# A nanobody against a Propionibacteriaceae DUF302 protein

The binder covered a mostly helical surface of a DUF302 domain-containing protein from Propionibacteriaceae. Three helical stretches, with adjoining loops and strands, presented small and hydrophobic residues alongside a lysine and several glutamates.

Target sequence: MNYGLRIDLERPFDDVVALTKDSLAESGFGILTEINLKQTLKNKLDVDIDDQIILGACNPGFAFKGLQVEPSLGLLLPCNVVVRHTAGVTVVEAIDPETMVAITDNPEMEPLADEVREALRAALDRVYVSATGNPEGV

Starting nanobody (VHH): EVQLVESGGGVVQPGGSLRLSCAASGFTSRYDWMAWYRQAAGIERELIASILGGLPADYVDSVKGRFTISRDNSENTMYLQMNSLRAEDTGLYYCARLGAADPWSLYWGQGTLVTVSS

Predicted starting complex, target first:
Amino acid sequence: MNYGLRIDLERPFDDVVALTKDSLAESGFGILTEINLKQTLKNKLDVDIDDQIILGACNPGFAFKGLQVEPSLGLLLPCNVVVRHTAGVTVVEAIDPETMVAITDNPEMEPLADEVREALRAALDRVYVSATGNPEGV
Amino acid sequence: EVQLVESGGGVVQPGGSLRLSCAASGFTSRYDWMAWYRQAAGIERELIASILGGLPADYVDSVKGRFTISRDNSENTMYLQMNSLRAEDTGLYYCARLGAADPWSLYWGQGTLVTVSS
């Protein structure tokens, strides 16, 4: 089962992180947590991994409506969006909200999951367009 | 910067109807949480209806079946259709919106007065 939405970009990691944060904000997602995994593992274990950052994204409206139908939803919040670099490619992945429906076993979550997925997909599509050549004026 | 302007308040008899409008300036998104609140004299402001994207609208029990919230994204306008009005619906009605660029900030209008009396 694919539990994420994904785009791949041939762009620098730091540029893609900035684009991703901006695009998530345009879909109403604020960043509540930020975990630099590369730096954390270097600091704690003295091991090197490729660049990877975990962004905990939250849209308060979606969270409010979700908590009305699933009181335990906080276990699955915020929505994680990961930016990672591997082999010359920067990958952006967002949790697929359908996973929340499956985990909660709560069909009342399905309309919310659909709206969140659309919002996250729009955010990833804007990053892709900004980064790959849908130039302004097309 | 987002500004919200309510209109459509007035005096109406019990059983009557009013349609409130909330015009937003600046950029809005279908992903913005928007809502109506009301405040009667001597009572704290209460959330009465909200809308987000294509999801079913939420209502407080006292207005369910009588009030309908909607939005027109092409006009950056949210509406509250109020039917079967009662004296206890009298109060100031505020629209509110979470910002697209600052999703943690709630923006408020100045309010529009609804008076339900014979």

All structures and binding outcomes here were computed, not measured. Numbering is sequential along each chain and follows no antibody scheme. A script chose the swaps, and each variant was compared with its parent, the best design up to that point.

## CDR2 and CDR3 at the target surface

The first variant combined p.Gly53Phe in CDR2 with p.Gly99Asn in CDR3. Binder Gly53 had only grazed target Glu115, and Gly99 had made no consistent contact. The binder with both swaps was predicted to underperform the parent, which was retained. It could not be placed reliably on the target. Replacing a glycine may have strained a loop, but this variant could not show which swap mattered.

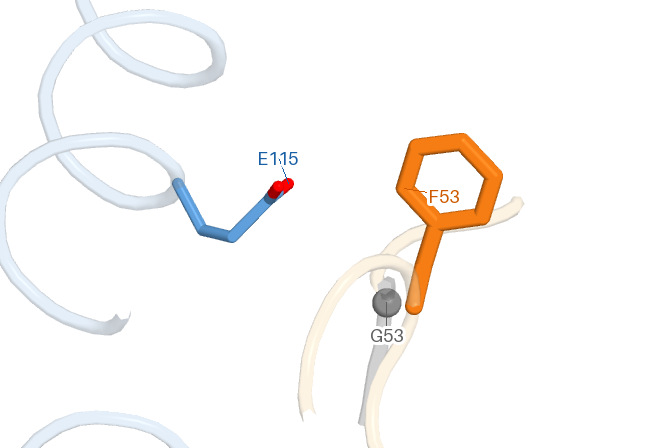
The p.Gly53Phe swap near target Glu115, with the old side chain in gray, the new one in orange and target residues in blue. These views use one predicted model apiece and draw its polar contacts as dashes; some don't hold up in repeat predictions, and the text doesn't count them.

The swap p.Ala100Gly removed a CDR3 methyl group, at a residue that had brushed target Ala25, Glu26 and Gly28. It gave an improved predicted affinity, and this variant became the parent. Gly100 had no lasting contact itself, but binder Pro103 now rested against target Ala25, and binder Trp104 hydrogen-bonded to the backbone of target Cys58. The smaller, more flexible residue probably let its neighbours settle closer.

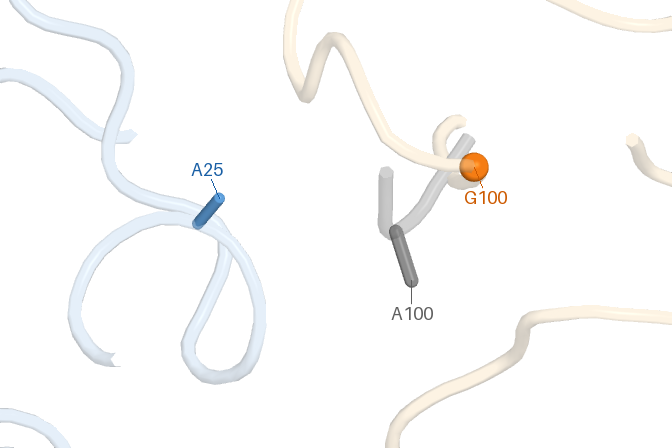
The p.Ala100Gly swap beside target Ala25.

Next, p.Gly53Phe was made alone, at the glycine that skimmed target Glu115. The variant roughly kept its predicted affinity and was not carried forward. Phe53 likewise only skimmed Glu115, while binder Arg30 lost its salt bridges to target Glu115 and Glu118, and binder Gly54 lost its backbone hydrogen bond to Glu115. The contacts did not explain why this cost so little. The earlier setback seemed to involve p.Gly99Asn, although the parent had since changed.

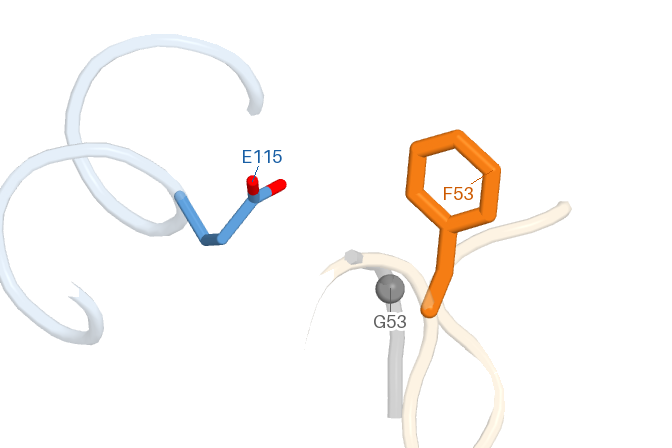
The p.Gly53Phe swap with target Glu115.

In p.Gly54Ser, a hydroxyl-bearing side chain was added to the CDR2 residue whose backbone bonded to target Glu115. With this swap, the complex was expected to be about as stable as before, so the parent stayed. Ser54 kept the backbone bond and also reached Glu115 with its side chain. That bond may have offered little over the ones both groups could make with water.

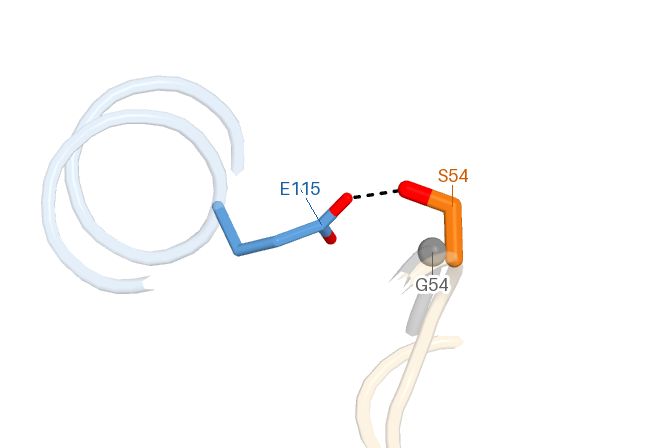
The p.Gly54Ser swap next to target Glu115.

## The CDR1 and CDR3 contacts

The swap p.Tyr31Arg replaced a CDR1 ring that lay against target Ser27, Glu118 and Ala119. Modelled binding moved neither clearly up nor down, and the parent was kept. Arg31 formed a salt bridge with target Glu115, while binder Arg30 lost its bridges to Glu115 and Glu118. The new arginine seemed to take over its neighbour's role at the acidic patch without adding to it.

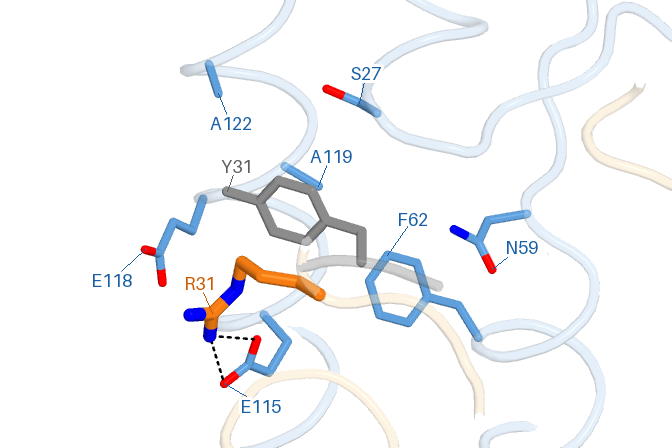
The p.Tyr31Arg swap among target Ser27, Phe62, Glu115, Glu118 and Ala119.

One CDR3 variant paired p.Leu98Asp with p.Pro103Phe. Binder Leu98 had touched target Pro60, and Pro103 had covered target Ala25, Gly28, Phe29 and Gly30. This binder approximately matched the parent in predicted binding, and neither swap was kept. Asp98 still met Pro60, while Phe103 moved onto target Leu32, Cys58 and Pro60, and binder Trp104 lost hold of the latter two. Binder Tyr31 gained contacts with target Asn59 and Phe62, as did binder Ala101 with target Ala25. The gains and losses plausibly cancelled.

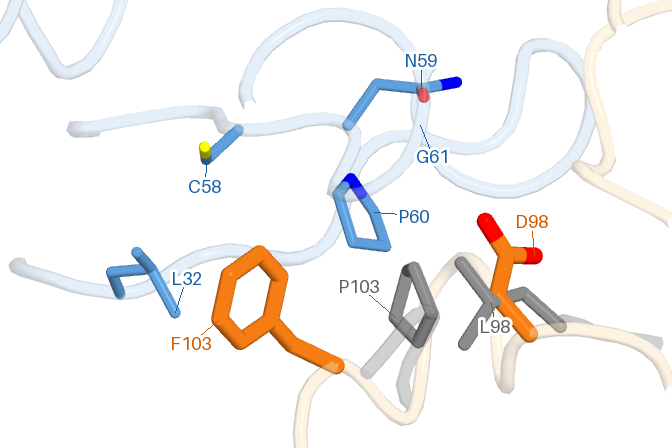
The p.Pro103Phe and p.Leu98Asp swaps near target Leu32, Cys58 and Pro60, with the old binder laid onto the new pose.

With p.Trp33Asn, a small amide replaced the CDR1 indole that sat against target Gly61 and Phe64. Predicted affinity was compromised, so Trp33 stayed. No dependable binding orientation emerged. Glycine leaves a helix surface open to a broad, flat ring, and asparagine was probably too short and polar to cover it.

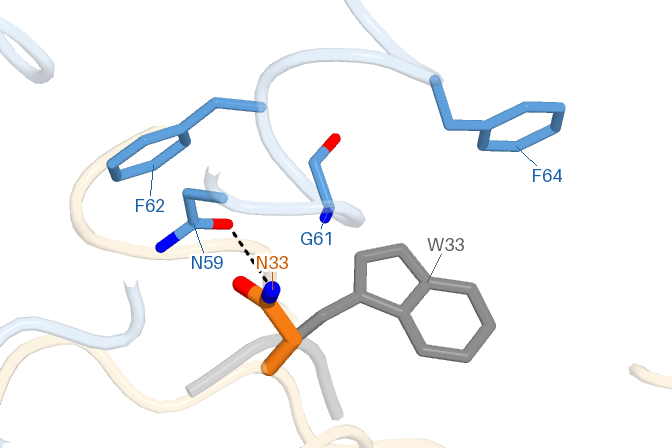
The p.Trp33Asn swap by target Asn59, Gly61, Phe62 and Phe64.

## CDR2 against the helices

The swap p.Leu55Tyr changed a CDR2 residue that spanned two target helices, touching Lys65 on one and Pro111, Leu112 and Glu115 on the other. The variant lost a great deal of predicted affinity and was dropped. Its position on the target became uncertain. A long, rigid ring with a polar tip likely fitted poorly where the branched leucine had nestled.

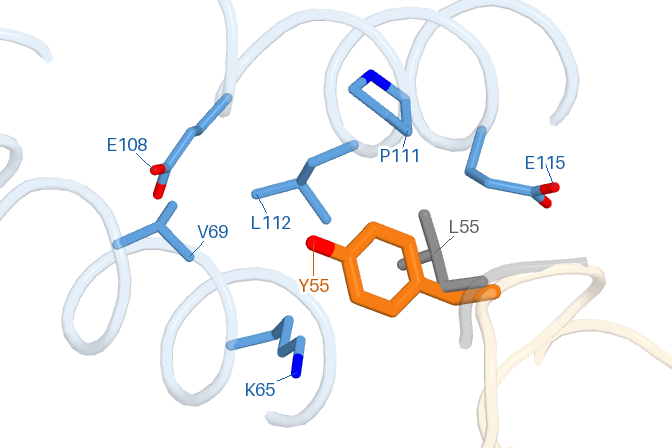
The p.Leu55Tyr swap among target Lys65, Pro111, Leu112 and Glu115.

Nearby, p.Leu52Thr shortened a side chain that leaned on target Gly61 and Phe62. The complex was expected to be more stable with this swap, and the variant, which also carried Gly100, became the parent. Thr52 kept both contacts, and binder Tyr31 now reached Phe62, although binder Arg30 lost its bridge to target Glu115. The smaller residue may have allowed closer packing around the target's ring.

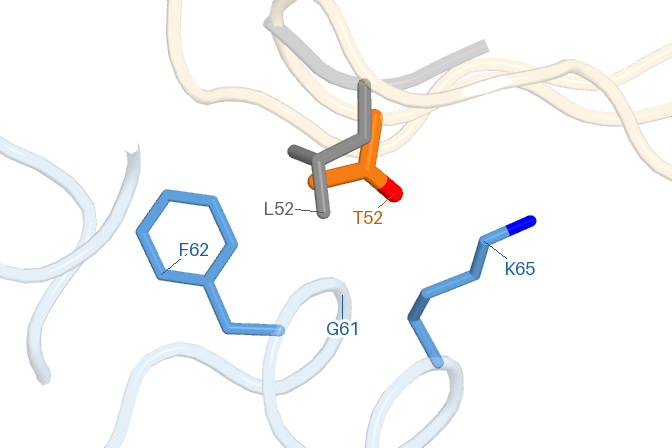
The p.Leu52Thr swap against target Gly61, Phe62 and Lys65.

## The acidic helix and the glycine-rich loop

Another variant joined p.Gly54Arg to p.Pro103Tyr. The binder's Gly54 backbone had bonded to target Glu115, and Pro103 had lain on target Ala25 and the Gly28 to Gly30 loop. Modelled binding moved downward, and the parent stood. Arg54 kept the backbone bond, pressed against Glu115 and formed a salt bridge with target Glu118. Tyr103, however, held only Gly28, and binder Leu55 lost contact with target Phe62. Lost packing may have outweighed the new charge pair.

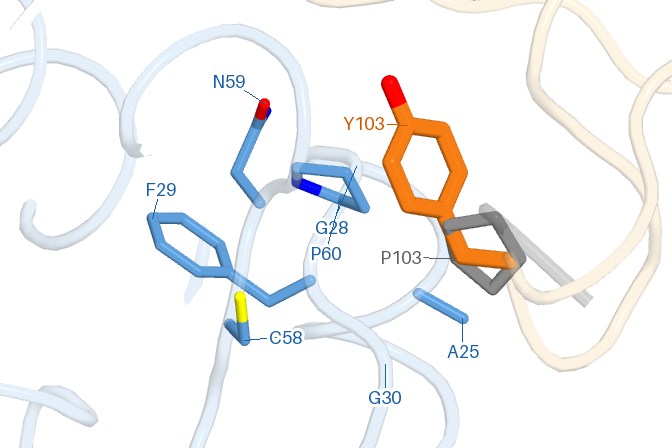
The p.Pro103Tyr swap near target Ala25, Gly28, Phe29 and Gly30.

The single swap p.Gly54Lys put a different positive side chain on the residue bonded to target Glu115. The binder with it was predicted to roughly match the parent and was not adopted. Lys54 made the same contacts as Arg54, including the bridge to target Glu118. Such a bridge apparently added little, which suggested, without proving, that Tyr103 had been the liability in the preceding pair.

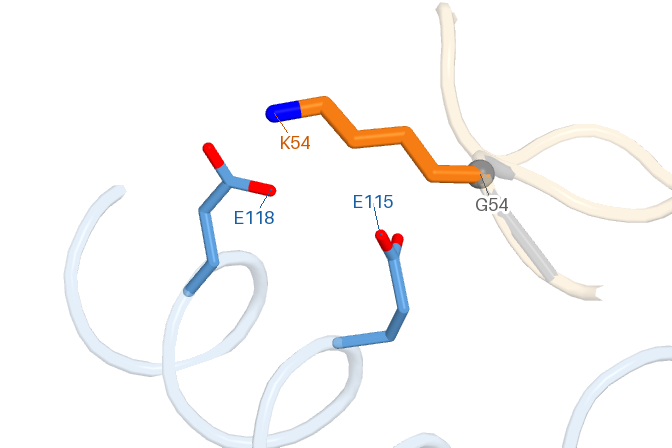
The p.Gly54Lys swap with target Glu115 and Glu118.

The swaps p.Leu55Asp and p.Asp58Ser came together in CDR2. Binder Leu55 had contacted target Phe62, Lys65, Pro111, Leu112 and Glu115, and binder Asp58 had formed a salt bridge with Lys65. The pair severely compromised predicted affinity and was discarded. No trustworthy arrangement of the complex was found. Losing the hydrophobic contact, the salt bridge or both could have been responsible.

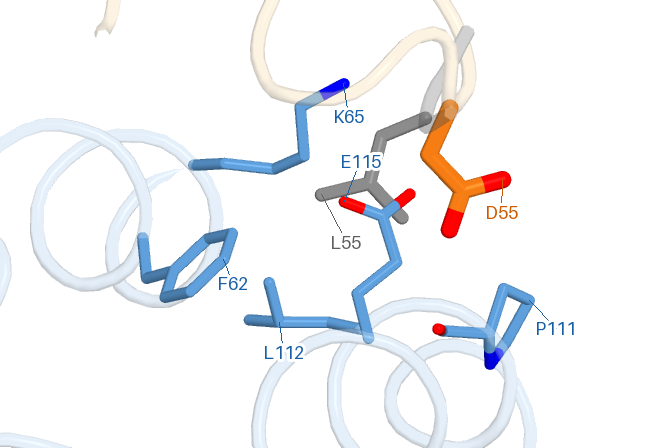
The p.Leu55Asp swap amid target Phe62, Lys65, Pro111, Leu112 and Glu115.

The next variant carried p.Arg30Ser and p.Pro103Asp. Binder Arg30 had paired with target Glu118, and Pro103 had fitted against target Ala25 and the glycine-rich loop. It lost much of its predicted affinity, leaving the parent in place. The binder had no well-defined placement. A missing salt bridge and a carboxylate at a largely nonpolar contact were both plausible causes, and neither swap was tested alone.

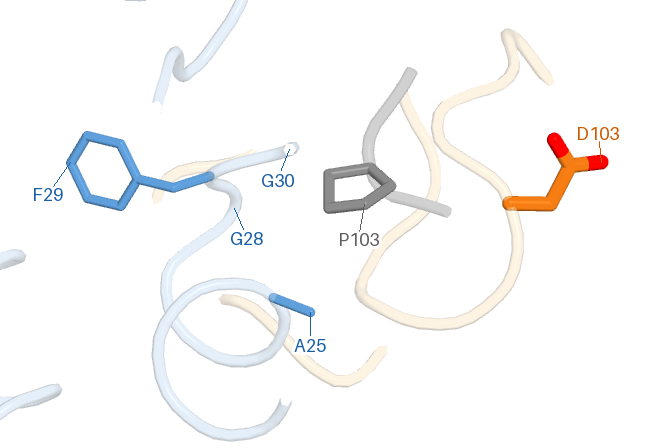
The p.Pro103Asp swap by target Ala25, Gly28, Phe29 and Gly30, with the variant laid onto the parent's pose.

## Between the helices and around the rim

The swap p.Leu55Asp was then made alone, at the leucine surrounded by target Phe62, Lys65, Pro111, Leu112 and Glu115. The complex was expected to be far less stable, and the leucine was retained. Again there was no reliable placement, so this swap was sufficient for a large loss even with binder Asp58 intact. Burying a carboxylate among nonpolar groups, close to a glutamate, was probably costly.

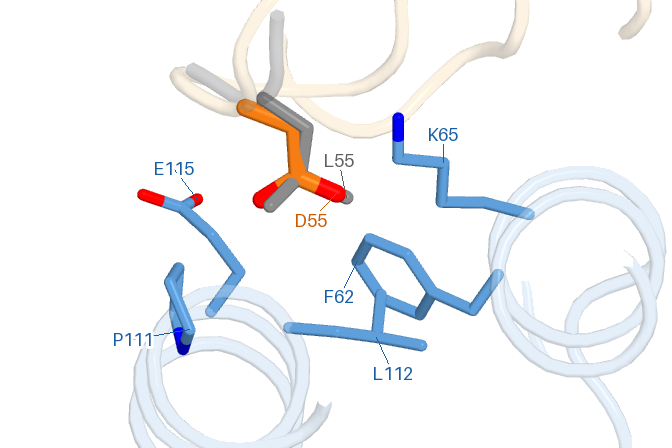
The p.Leu55Asp swap with target Phe62, Lys65, Pro111, Leu112 and Glu115.

With p.Leu55Arg, a positive charge replaced the same leucine between the target's Phe62 and Leu112 helices. Computed binding moved sharply downward, and the parent was unchanged. The variant could not be positioned with any certainty. Since both charges fared badly, the site appeared to need nonpolar packing, despite having target Lys65 and Glu115 close by.

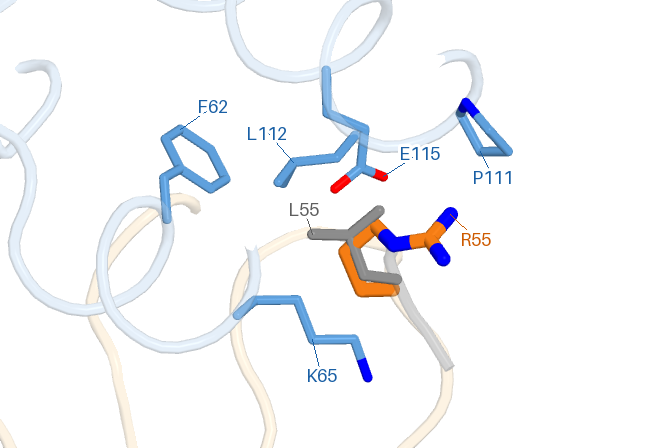
The p.Leu55Arg swap among target Phe62, Lys65, Pro111, Leu112 and Glu115.

In CDR1, p.Ser29Phe removed a hydroxyl that bonded to the backbone of target Glu26. This binder was predicted to perform about as well as the parent and was not taken forward. Phe29 found no stable partner, but binder Arg30 regained its bridge to target Glu115, and binder Asp58 hydrogen-bonded to target Gln68. These gains may have offset the lost bond.

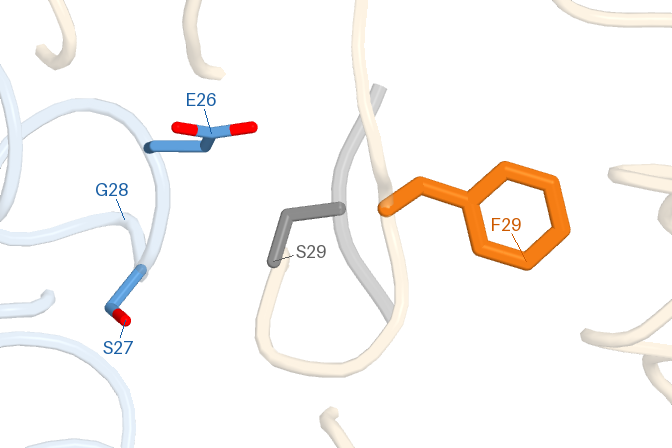
The p.Ser29Phe swap beside target Glu26, Ser27 and Gly28.

The swap p.Leu55Trp enlarged the side chain that touched target Phe62, Lys65, Pro111, Leu112 and Glu115. It gave a reduced predicted affinity and was not kept. Trp55 still met Lys65, Pro111 and Leu112 but no longer Phe62 or Glu115, and binder Thr52 shifted from Phe62 to Lys65. The indole seemed too bulky to seat fully, though its remaining nonpolar contact may explain a milder loss than with tyrosine or the charged residues.

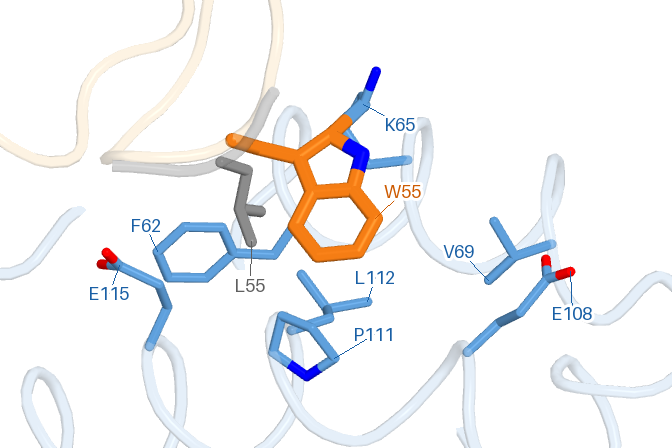
The p.Leu55Trp swap near target Phe62, Lys65, Pro111 and Leu112.

A variant spanning CDR2 and CDR3 combined p.Gly54Asp with p.Leu98Val. Binder Gly54 had bonded through its backbone to target Glu115, and Leu98 had rested on target Pro60. The variant gained predicted affinity, and both swaps were kept. Val98 still touched Pro60, and Asp54 preserved the backbone bond while bringing a negative charge close to target Glu115 and Glu118. That would ordinarily be unfavorable, so the contacts did not explain the gain, and neither swap could be credited alone.

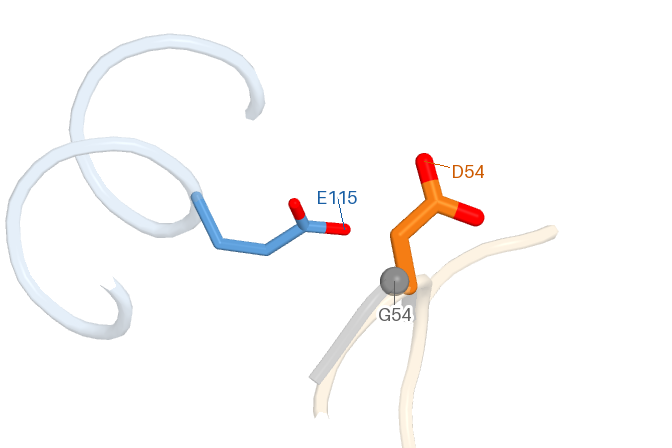
The p.Gly54Asp swap next to target Glu115.

## The whole interface

The best design carried p.Leu52Thr, p.Gly54Asp, p.Leu98Val and p.Ala100Gly. It was predicted to bind far better than the starting nanobody, with moderate confidence in the modelled interface.

Final sequence: EVQLVESGGGVVQPGGSLRLSCAASGFTSRYDWMAWYRQAAGIERELIASITGDLPADYVDSVKGRFTISRDNSENTMYLQMNSLRAEDTGLYYCARVGGADPWSLYWGQGTLVTVSS

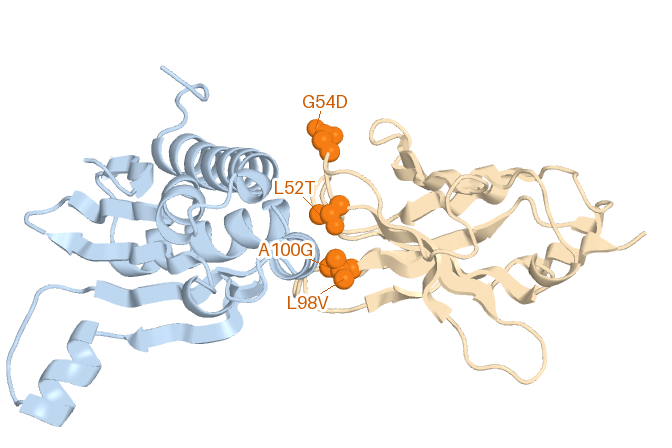
The final complex, with the target in pale blue, the binder in pale orange and side chains that differ from the start as orange spheres.

The predictions most clearly favored a compact, hydrophobic leucine at binder position 55, between the target's Phe62 and Leu112 helices. They also favored the broad ring of binder Trp33 over target Gly61, a smaller residue such as threonine at position 52, and glycine at position 100. In the best design, binder Pro103 covered the target's glycine-rich loop, and binder Trp104, which was never varied, lay on target Leu32, Cys58 and Pro60. Binder Tyr31 packed across the helices, although arginine was tolerated there.

Polar contacts flanked this packing. Binder Arg30 paired with target Glu118 and binder Asp58 with target Lys65, while the binder backbone at positions 54 and 56 bonded to target Glu115 and Lys65, respectively. Position 54 accepted varied side chains, but an extra hydrogen bond or salt bridge there brought no clear predicted gain, and Asp54 was tested only together with Val98.

The predictions argued against charged or bulky aromatic residues at binder position 55 and against a small polar residue at position 33. They also suggested caution with asparagine at position 99, tyrosine or aspartate at position 103, and serine at position 30, although each of these was seen only alongside another swap.